Interviewer: A phenylalanine on a target helix sits amid the binder's hydrophobic side chains. The target is a Hyphomicrobiales phage tail assembly chaperone protein (E, or 41 or 14), possibly one domain of it, and its partner is an 86-residue minibinder.

The target sequence is MKKQIVTLASPITINGKDVNEITLVREPIGRELGNFTPFDVAEGNIKALAYVLPKICSPHLPSTAIKDMSTGNIMAMTAGFNRFFDGLEPDGLVKTVETNPSQTTTSTTSPSQSDQKA

The starting binder is LEALFEELLRILRRLDPALGRFVEGWRPRFLPPGGSAADERFIASGIRFGRSAERKVASLSSERARERARRRYARIVRRFVEWWFQ

Predicted structure:
């Protein structure tokens, strides 16, 4: 069972204790997203994070604790969520026999997708 | 709904052409007869995510960093599409 450890940019206080590390103990399931999509959570939408993350945090954070987080802590939590889905370690992500085992290492033949400006 | 899907494809192709081809293959699932409000929300949020990803990529100082970021975002999008349509 995979989990993601989030190191906060600045400590927060939970039940009178300073906490600088939150564990996301599992991926959320579809019902836990409510009317949000995984993209909402992945982009760091505060309402989406506050709805979803309390369901998978250890130690427990209520929605208000997430809404009160600094920008740096929100970014850290968002990055932790995104690590569930970026296809890399730690394992629990199955790159099964259906995936090309070397496709990510050889797919960069040239930097043809350079954006010089927005 | 189809206009939204085309916009999503345009963004994802810019991010990673292989991602664009992958998502194109899911077109029948994105655009079923009758449509779906949930799928519309998924597409719309994907557009916002993709535009935000393009901004973040553009802010990186080296082409190597930008390419790594684009590939990471592409992997995330693939996982979300697969998860959404199971």
């Amino acid at each position: 069972m995979k989990k993601q450890i989030v190191t906060l940019a600045s400590p927060i206080t939970i039940n009178g204790k300073d906490v600088n590390e939150i564990t996301l103990v599992r991926e959320p399931i579809g019902r836990e997203l409510g009317n949000f999509t995984p993209f909402d959570v992945a982009e760091g939408n505060i309402k989406a994070l506050a709805y979803v993350l309390p369901k998978i945090c250890s130690p427990h954070l209520p929605s208000t604790a997430i809404k009160d987080m600094s920008t740096g802590n929100i970014m850290a939590m968002t990055a932790g969520f995104n690590r569930f889905f970026d296809g890399l370690e730690p394992d629990g992500l199955v790159k099964t026999v259906e995936t090309n085992p070397s496709q990510t290492t050889t797919s960069t033949t040239s930097p043809s997708q350079s954006d010089q400006k927005a | 709904l189809e206009a939204l899907f085309e916009e999503l494809l345009r963004i994802l192709r810019r991010l990673d052409p292989a991602l664009g081809r992958f998502v194109e293959g899911w077109r029948p699932r994105f655009l079923p007869p009758g449509g779906s409000a949930a799928d519309e929300r998924f597409i719309a949020s994907g557009i916002r995510f993709g535009r935000s990803a393009e901004r973040k990529v553009a802010s990186l100082s080296s082409e190597r960093a930008r390419e790594r970021a684009r590939r990471r975002y592409a992997r995330i999008v693939r996982r979300f599409v697969e998860w959404w349509f199971q």

How do they meet?

Designer: The binder's third and fourth helices cover that residue, Phe39, along with the target's Pro38 and Phe85, while binder arginines reach acidic residues nearby. All structures and binding effects here come from computation rather than measurement.

Interviewer: What does leucine in place of Arg79, on the binder's fourth helix, do?

Designer: It underperforms in silico. Leucine still touches the target's Phe85 but gives up a salt bridge to Glu27 and a hydrogen bond to the Phe84 backbone. The position may prefer a polar group.

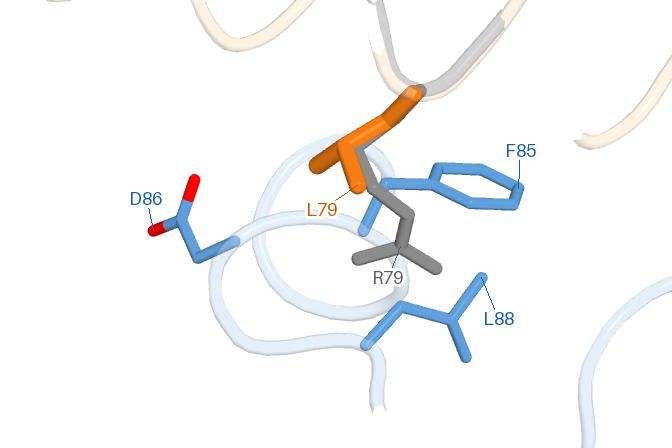
Leucine (orange) in place of binder Arg79 (gray), with target Phe85, Asp86 and Leu88 (blue). The close-ups each come from a single predicted structure, whose polar contacts are dashed; the discussion ignores those that don't recur across predictions.

Interviewer: And asparagine in place of Ser45, with histidine in place of Arg71?

Designer: The pair is predicted to bind far worse. Ser45, on the third helix, hydrogen-bonds to the target's Thr37, while Arg71 only grazes the target. The variant has no reliable placement, so blaming the lost serine is an inference.

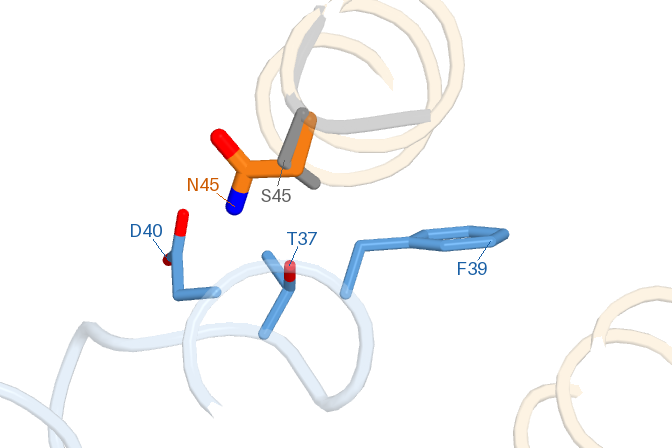
Asparagine in place of Ser45, overlaid on the earlier pose, with target Thr37, Phe39 and Asp40.

Interviewer: What about leucine in place of Phe80?

Designer: It is a better predicted binder and becomes the best design so far. This fourth-helix position keeps the target's Pro38, Phe39 and Phe85 but lets go of Ala42. The binder shifts, and its Trp83 gains contacts with target Glu27 and Phe85. A smaller hydrophobic group may let the helix settle more comfortably.

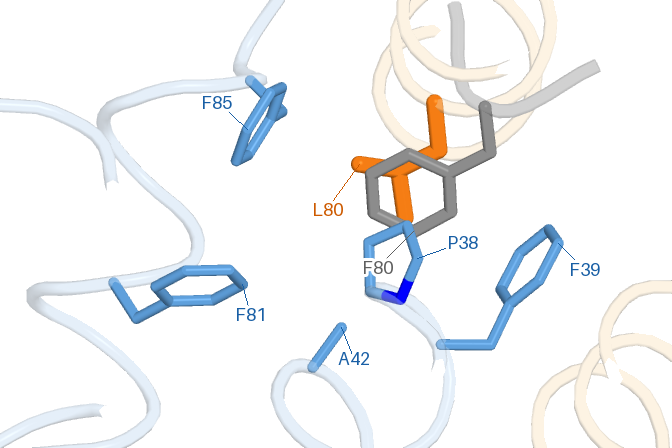
Leucine in place of Phe80, with target Pro38, Phe39, Ala42 and Phe85.

Interviewer: Building on that, asparagine in place of Arg75 and tyrosine in place of Trp83?

Designer: Together they are predicted to be neutral, and neither is kept. Asparagine preserves the hydrogen bond to the target's Asp86 backbone. Tyrosine loses target Ile29 and Gly30 and bonds to the Pro28 backbone instead of Glu27, perhaps an even trade.

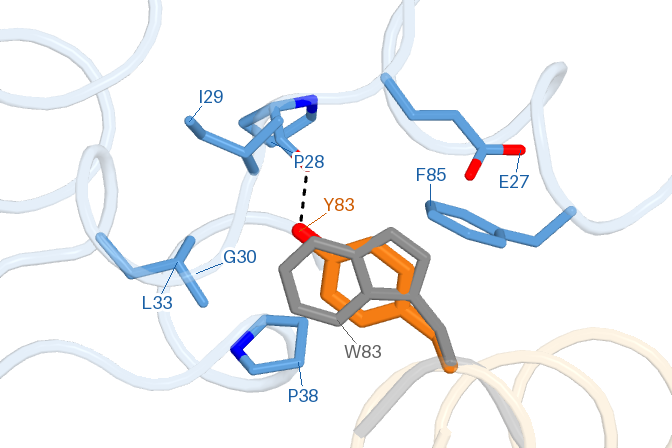
Tyrosine in place of Trp83, with target Glu27, Pro28, Leu33 and Pro38.

Interviewer: How does tryptophan in place of Ser45 fare?

Designer: It is predicted to destabilize the complex severely. No dependable arrangement emerges, but the bulky ring probably cannot fit where serine nestles against the target's Thr37 and bonds to it.

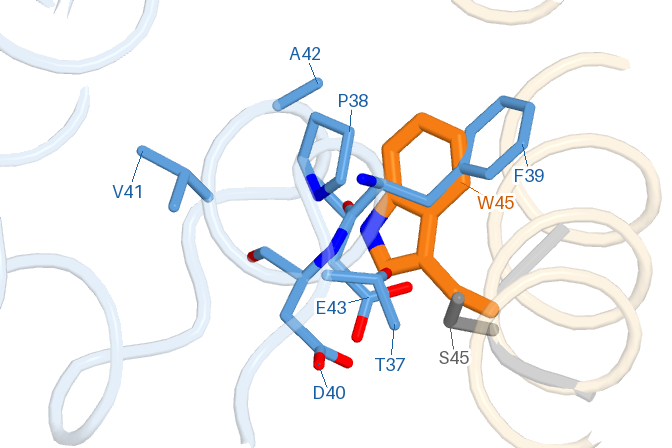
Tryptophan in place of Ser45, overlaid on the earlier pose, with target Thr37, Phe39 and Asp40.

Interviewer: And leucine in place of Phe42, with asparagine in place of Arg79?

Designer: That outperforms the best design so far in silico, and both carry forward. Leucine, on the third helix, retains the target's Thr37, Pro38 and Phe39. Arg79 by now only rests against target Phe85, whereas asparagine also hydrogen-bonds to its backbone. The binder's Trp84 gains target Gly30 and Leu33 too. Neither substitution can be credited alone.

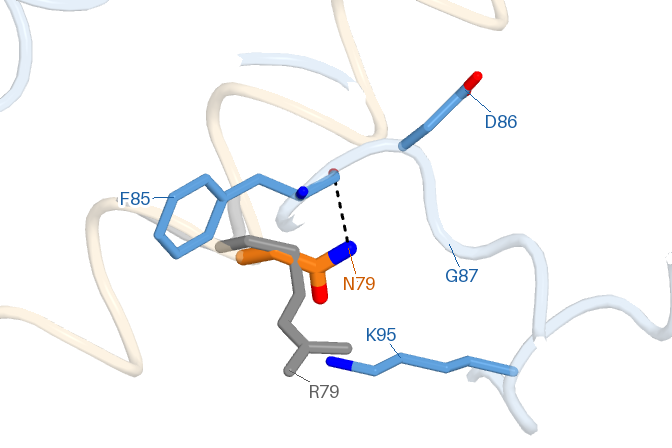
Asparagine in place of Arg79, with target Phe85, Asp86 and Gly87.

Interviewer: What follows from alanine in place of Trp26 and aspartate in place of Leu80?

Designer: A far poorer predicted binder. Aspartate sits among the target's Pro38, Phe39 and Phe85, where burying a charge is probably costly. Trp26, on the second helix, has no lasting target contact, though removing it could disturb the binder's fold.

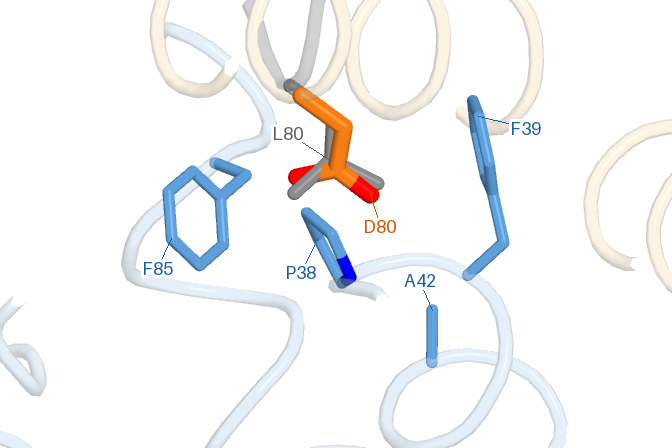
Aspartate in place of Leu80, with target Pro38, Phe39 and Phe85.

Interviewer: Serine in place of Arg29, together with tyrosine in place of Gly46?

Designer: This trial underperforms badly in silico, with no trustworthy docking. Arg29 makes no consistent target contact, but Gly46 just brushes the target's Phe39, so a ring there may push the third helix away.

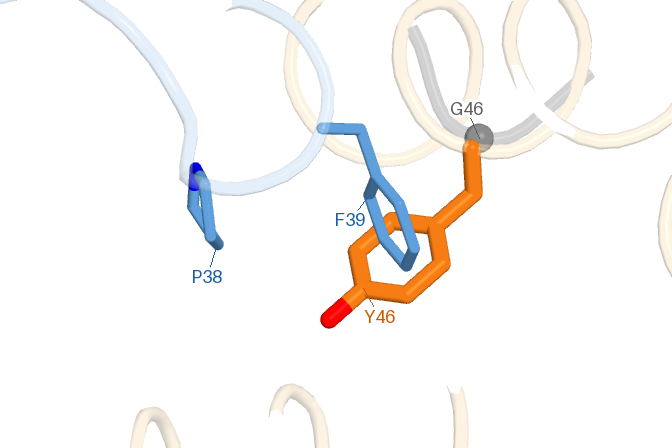
Tyrosine in place of Gly46, overlaid on the earlier pose, with target Pro38 and Phe39.

Interviewer: What about asparagine in place of Arg41?

Designer: It is predicted to be neutral, so arginine stays. The hydrogen bond from the third helix to the target's Asn35 backbone gives way to a faint touch on Thr37, suggesting that bond is dispensable.

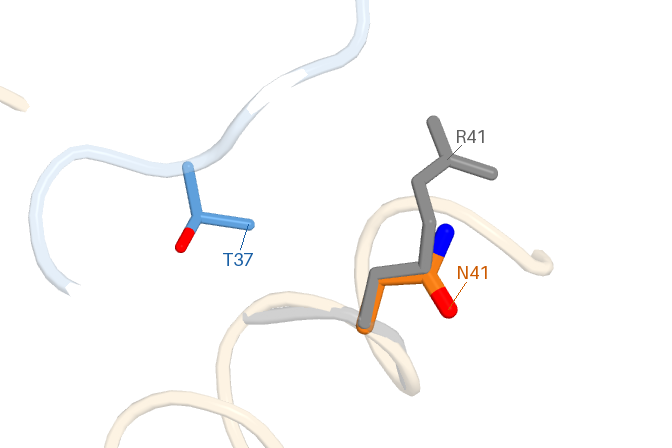
Asparagine in place of Arg41, with target Thr37.

Interviewer: And arginine in place of Asn79, with glutamate in place of Trp84?

Designer: The combination is predicted to be strongly deleterious. Arginine loses the bond to the target's Phe85 backbone, while glutamate keeps Pro38 but loses Gly30 and Leu33. A negative charge may suit this nonpolar patch poorly, though the two effects cannot be separated.

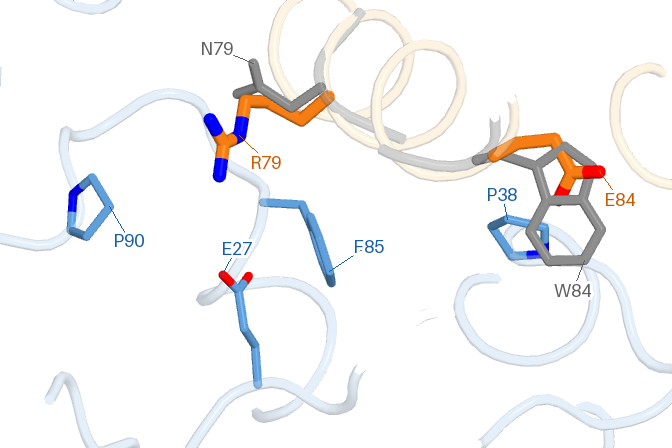
Arginine in place of Asn79 and glutamate in place of Trp84, with target Glu27, Pro38 and Phe85.

Interviewer: Isoleucine in place of Gly25?

Designer: Predicted binding is essentially unchanged, and glycine stays. Neither residue engages the target steadily from this spot on the second helix.

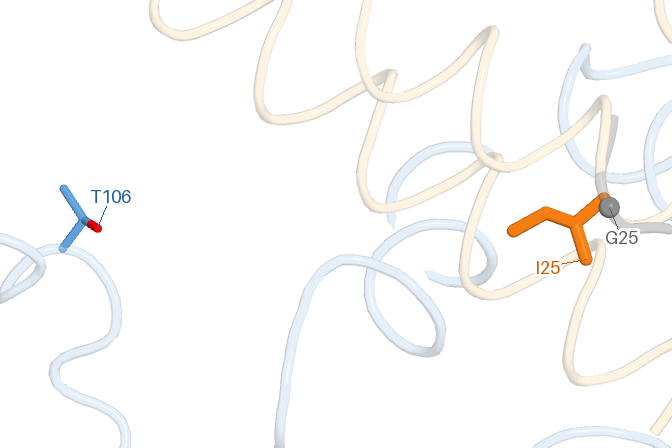
Isoleucine in place of Gly25, with target Thr106.

Interviewer: How about tyrosine in place of Phe22 and aspartate in place of Glu82?

Designer: That variant is predicted to bind worse. Neither position holds a target contact before or after, so direct contacts don't explain it. The binder does shift, drawing its Trp84 away from target Gly30 and Leu33.

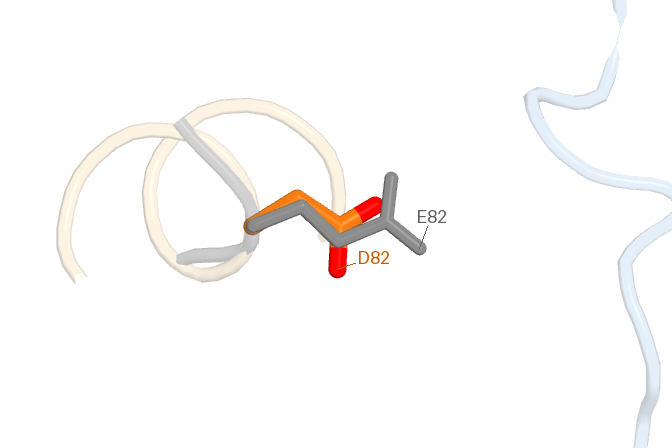
Aspartate in place of Glu82, with no target residue near enough to draw.

Interviewer: Lysine in place of both Arg72 and Ile76?

Designer: They are predicted to destabilize the complex greatly. On the fourth helix, position 72 loses its salt bridge to the target's Asp86. Lys76 forms its own and bonds to target Asn82, but abandons Phe85. The new polar contacts apparently cannot make up for what is lost.

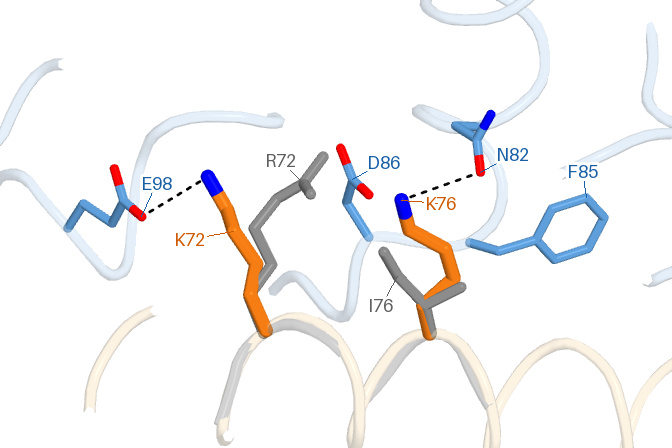
Lysine in place of Arg72 and Ile76, with target Asn82, Phe85 and Asp86.

Interviewer: And glutamate in place of Arg48, with threonine in place of Ile76?

Designer: The result is a poorer predicted binder. Glutamate forfeits the third helix's salt bridges to the target's Asp40 and Glu43, which probably repel it. Threonine scarcely reaches target Phe85 and Asp86, and the binder's Arg72 loses its salt bridge as well. Either substitution could be responsible.

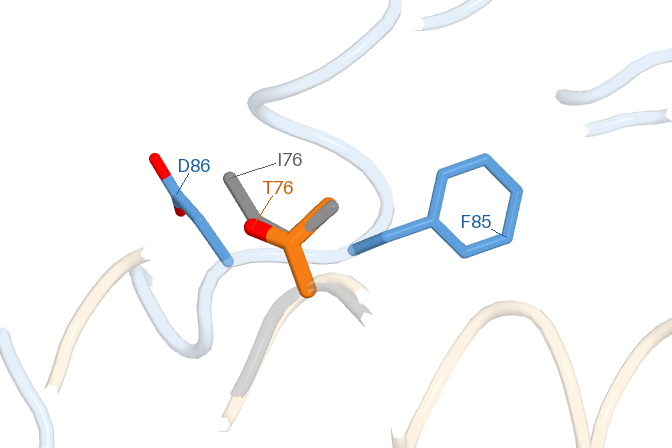
Threonine in place of Ile76, with target Phe85 and Asp86.

Interviewer: What does tyrosine in place of Leu42 do?

Designer: It underperforms in silico. Tyrosine meets the same target residues, Thr37, Pro38 and Phe39, but the binder's Trp83 and Trp84 both lose target Gly30. The larger side chain may subtly alter how the neighbouring helix sits.

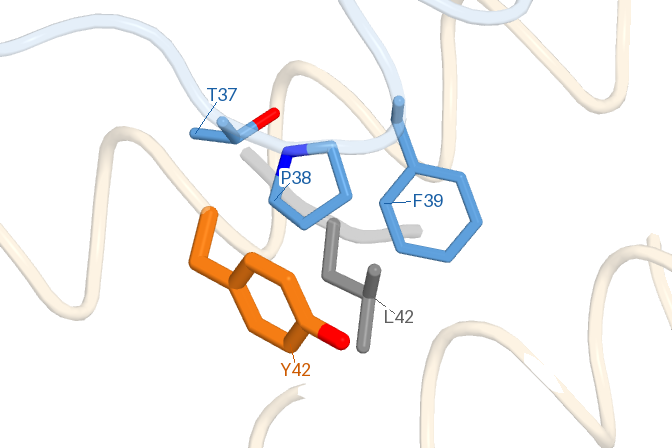
Tyrosine in place of Leu42, with target Thr37, Pro38 and Phe39.

Interviewer: And tyrosine in place of Trp83, with glutamine in place of Trp84?

Designer: The pair is predicted to be beneficial, and both are kept. Tyrosine gives up the target's Ile29 and Gly30 but hydrogen-bonds to the Pro28 backbone. Glutamine retains only target Pro38, as glutamate does, so lost packing alone seems unlikely to explain that earlier trial. The new bond may help, but tyrosine also appears in a neutral pair, and neither substitution is isolated.

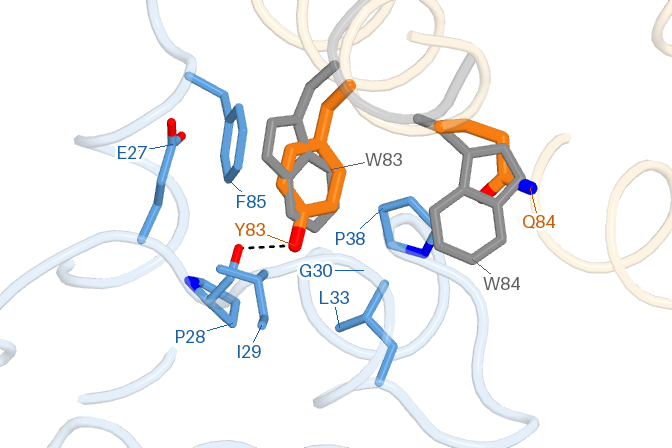
Tyrosine in place of Trp83 and glutamine in place of Trp84, with target Pro28, Leu33, Pro38 and Phe85.

Interviewer: Which design is best overall?

Designer: The one carrying Leu42, Asn79, Leu80, Tyr83 and Gln84, which is predicted to bind far better than the start.

Its sequence is LEALFEELLRILRRLDPALGRFVEGWRPRFLPPGGSAADERLIASGIRFGRSAERKVASLSSERARERARRRYARIVRNLVEYQFQ

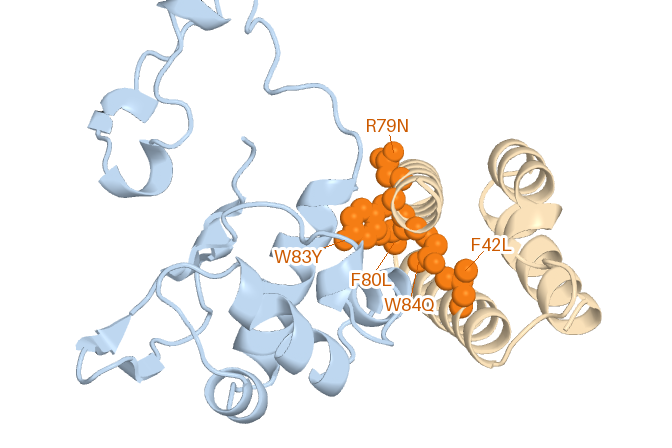
The final complex, with the target pale blue, the binder pale orange and the substituted side chains as orange spheres.

Interviewer: What does this target want from a binder?

Designer: The predictions favor a hydrophobic cover for the target's Pro38, Phe39 and Phe85, supplied by the binder's Leu42, Phe49, Ile76, Val77 and Leu80. Around it, they favor uncharged polar groups: binder Ser45 bonding to target Thr37, binder Asn79 and Tyr83 bonding to the target's backbone, and Gln84 alongside them. The binder's Arg48 suits target Asp40 and Glu43, and its Arg72 suits target Asp86.

They disfavor tryptophan at binder position 45, tyrosine at 42 and leucine at 79. Less certainly, because the evidence comes from paired substitutions, they argue against bulk at 46, lysine or threonine at 76, and acidic side chains at 48, 80 and 84.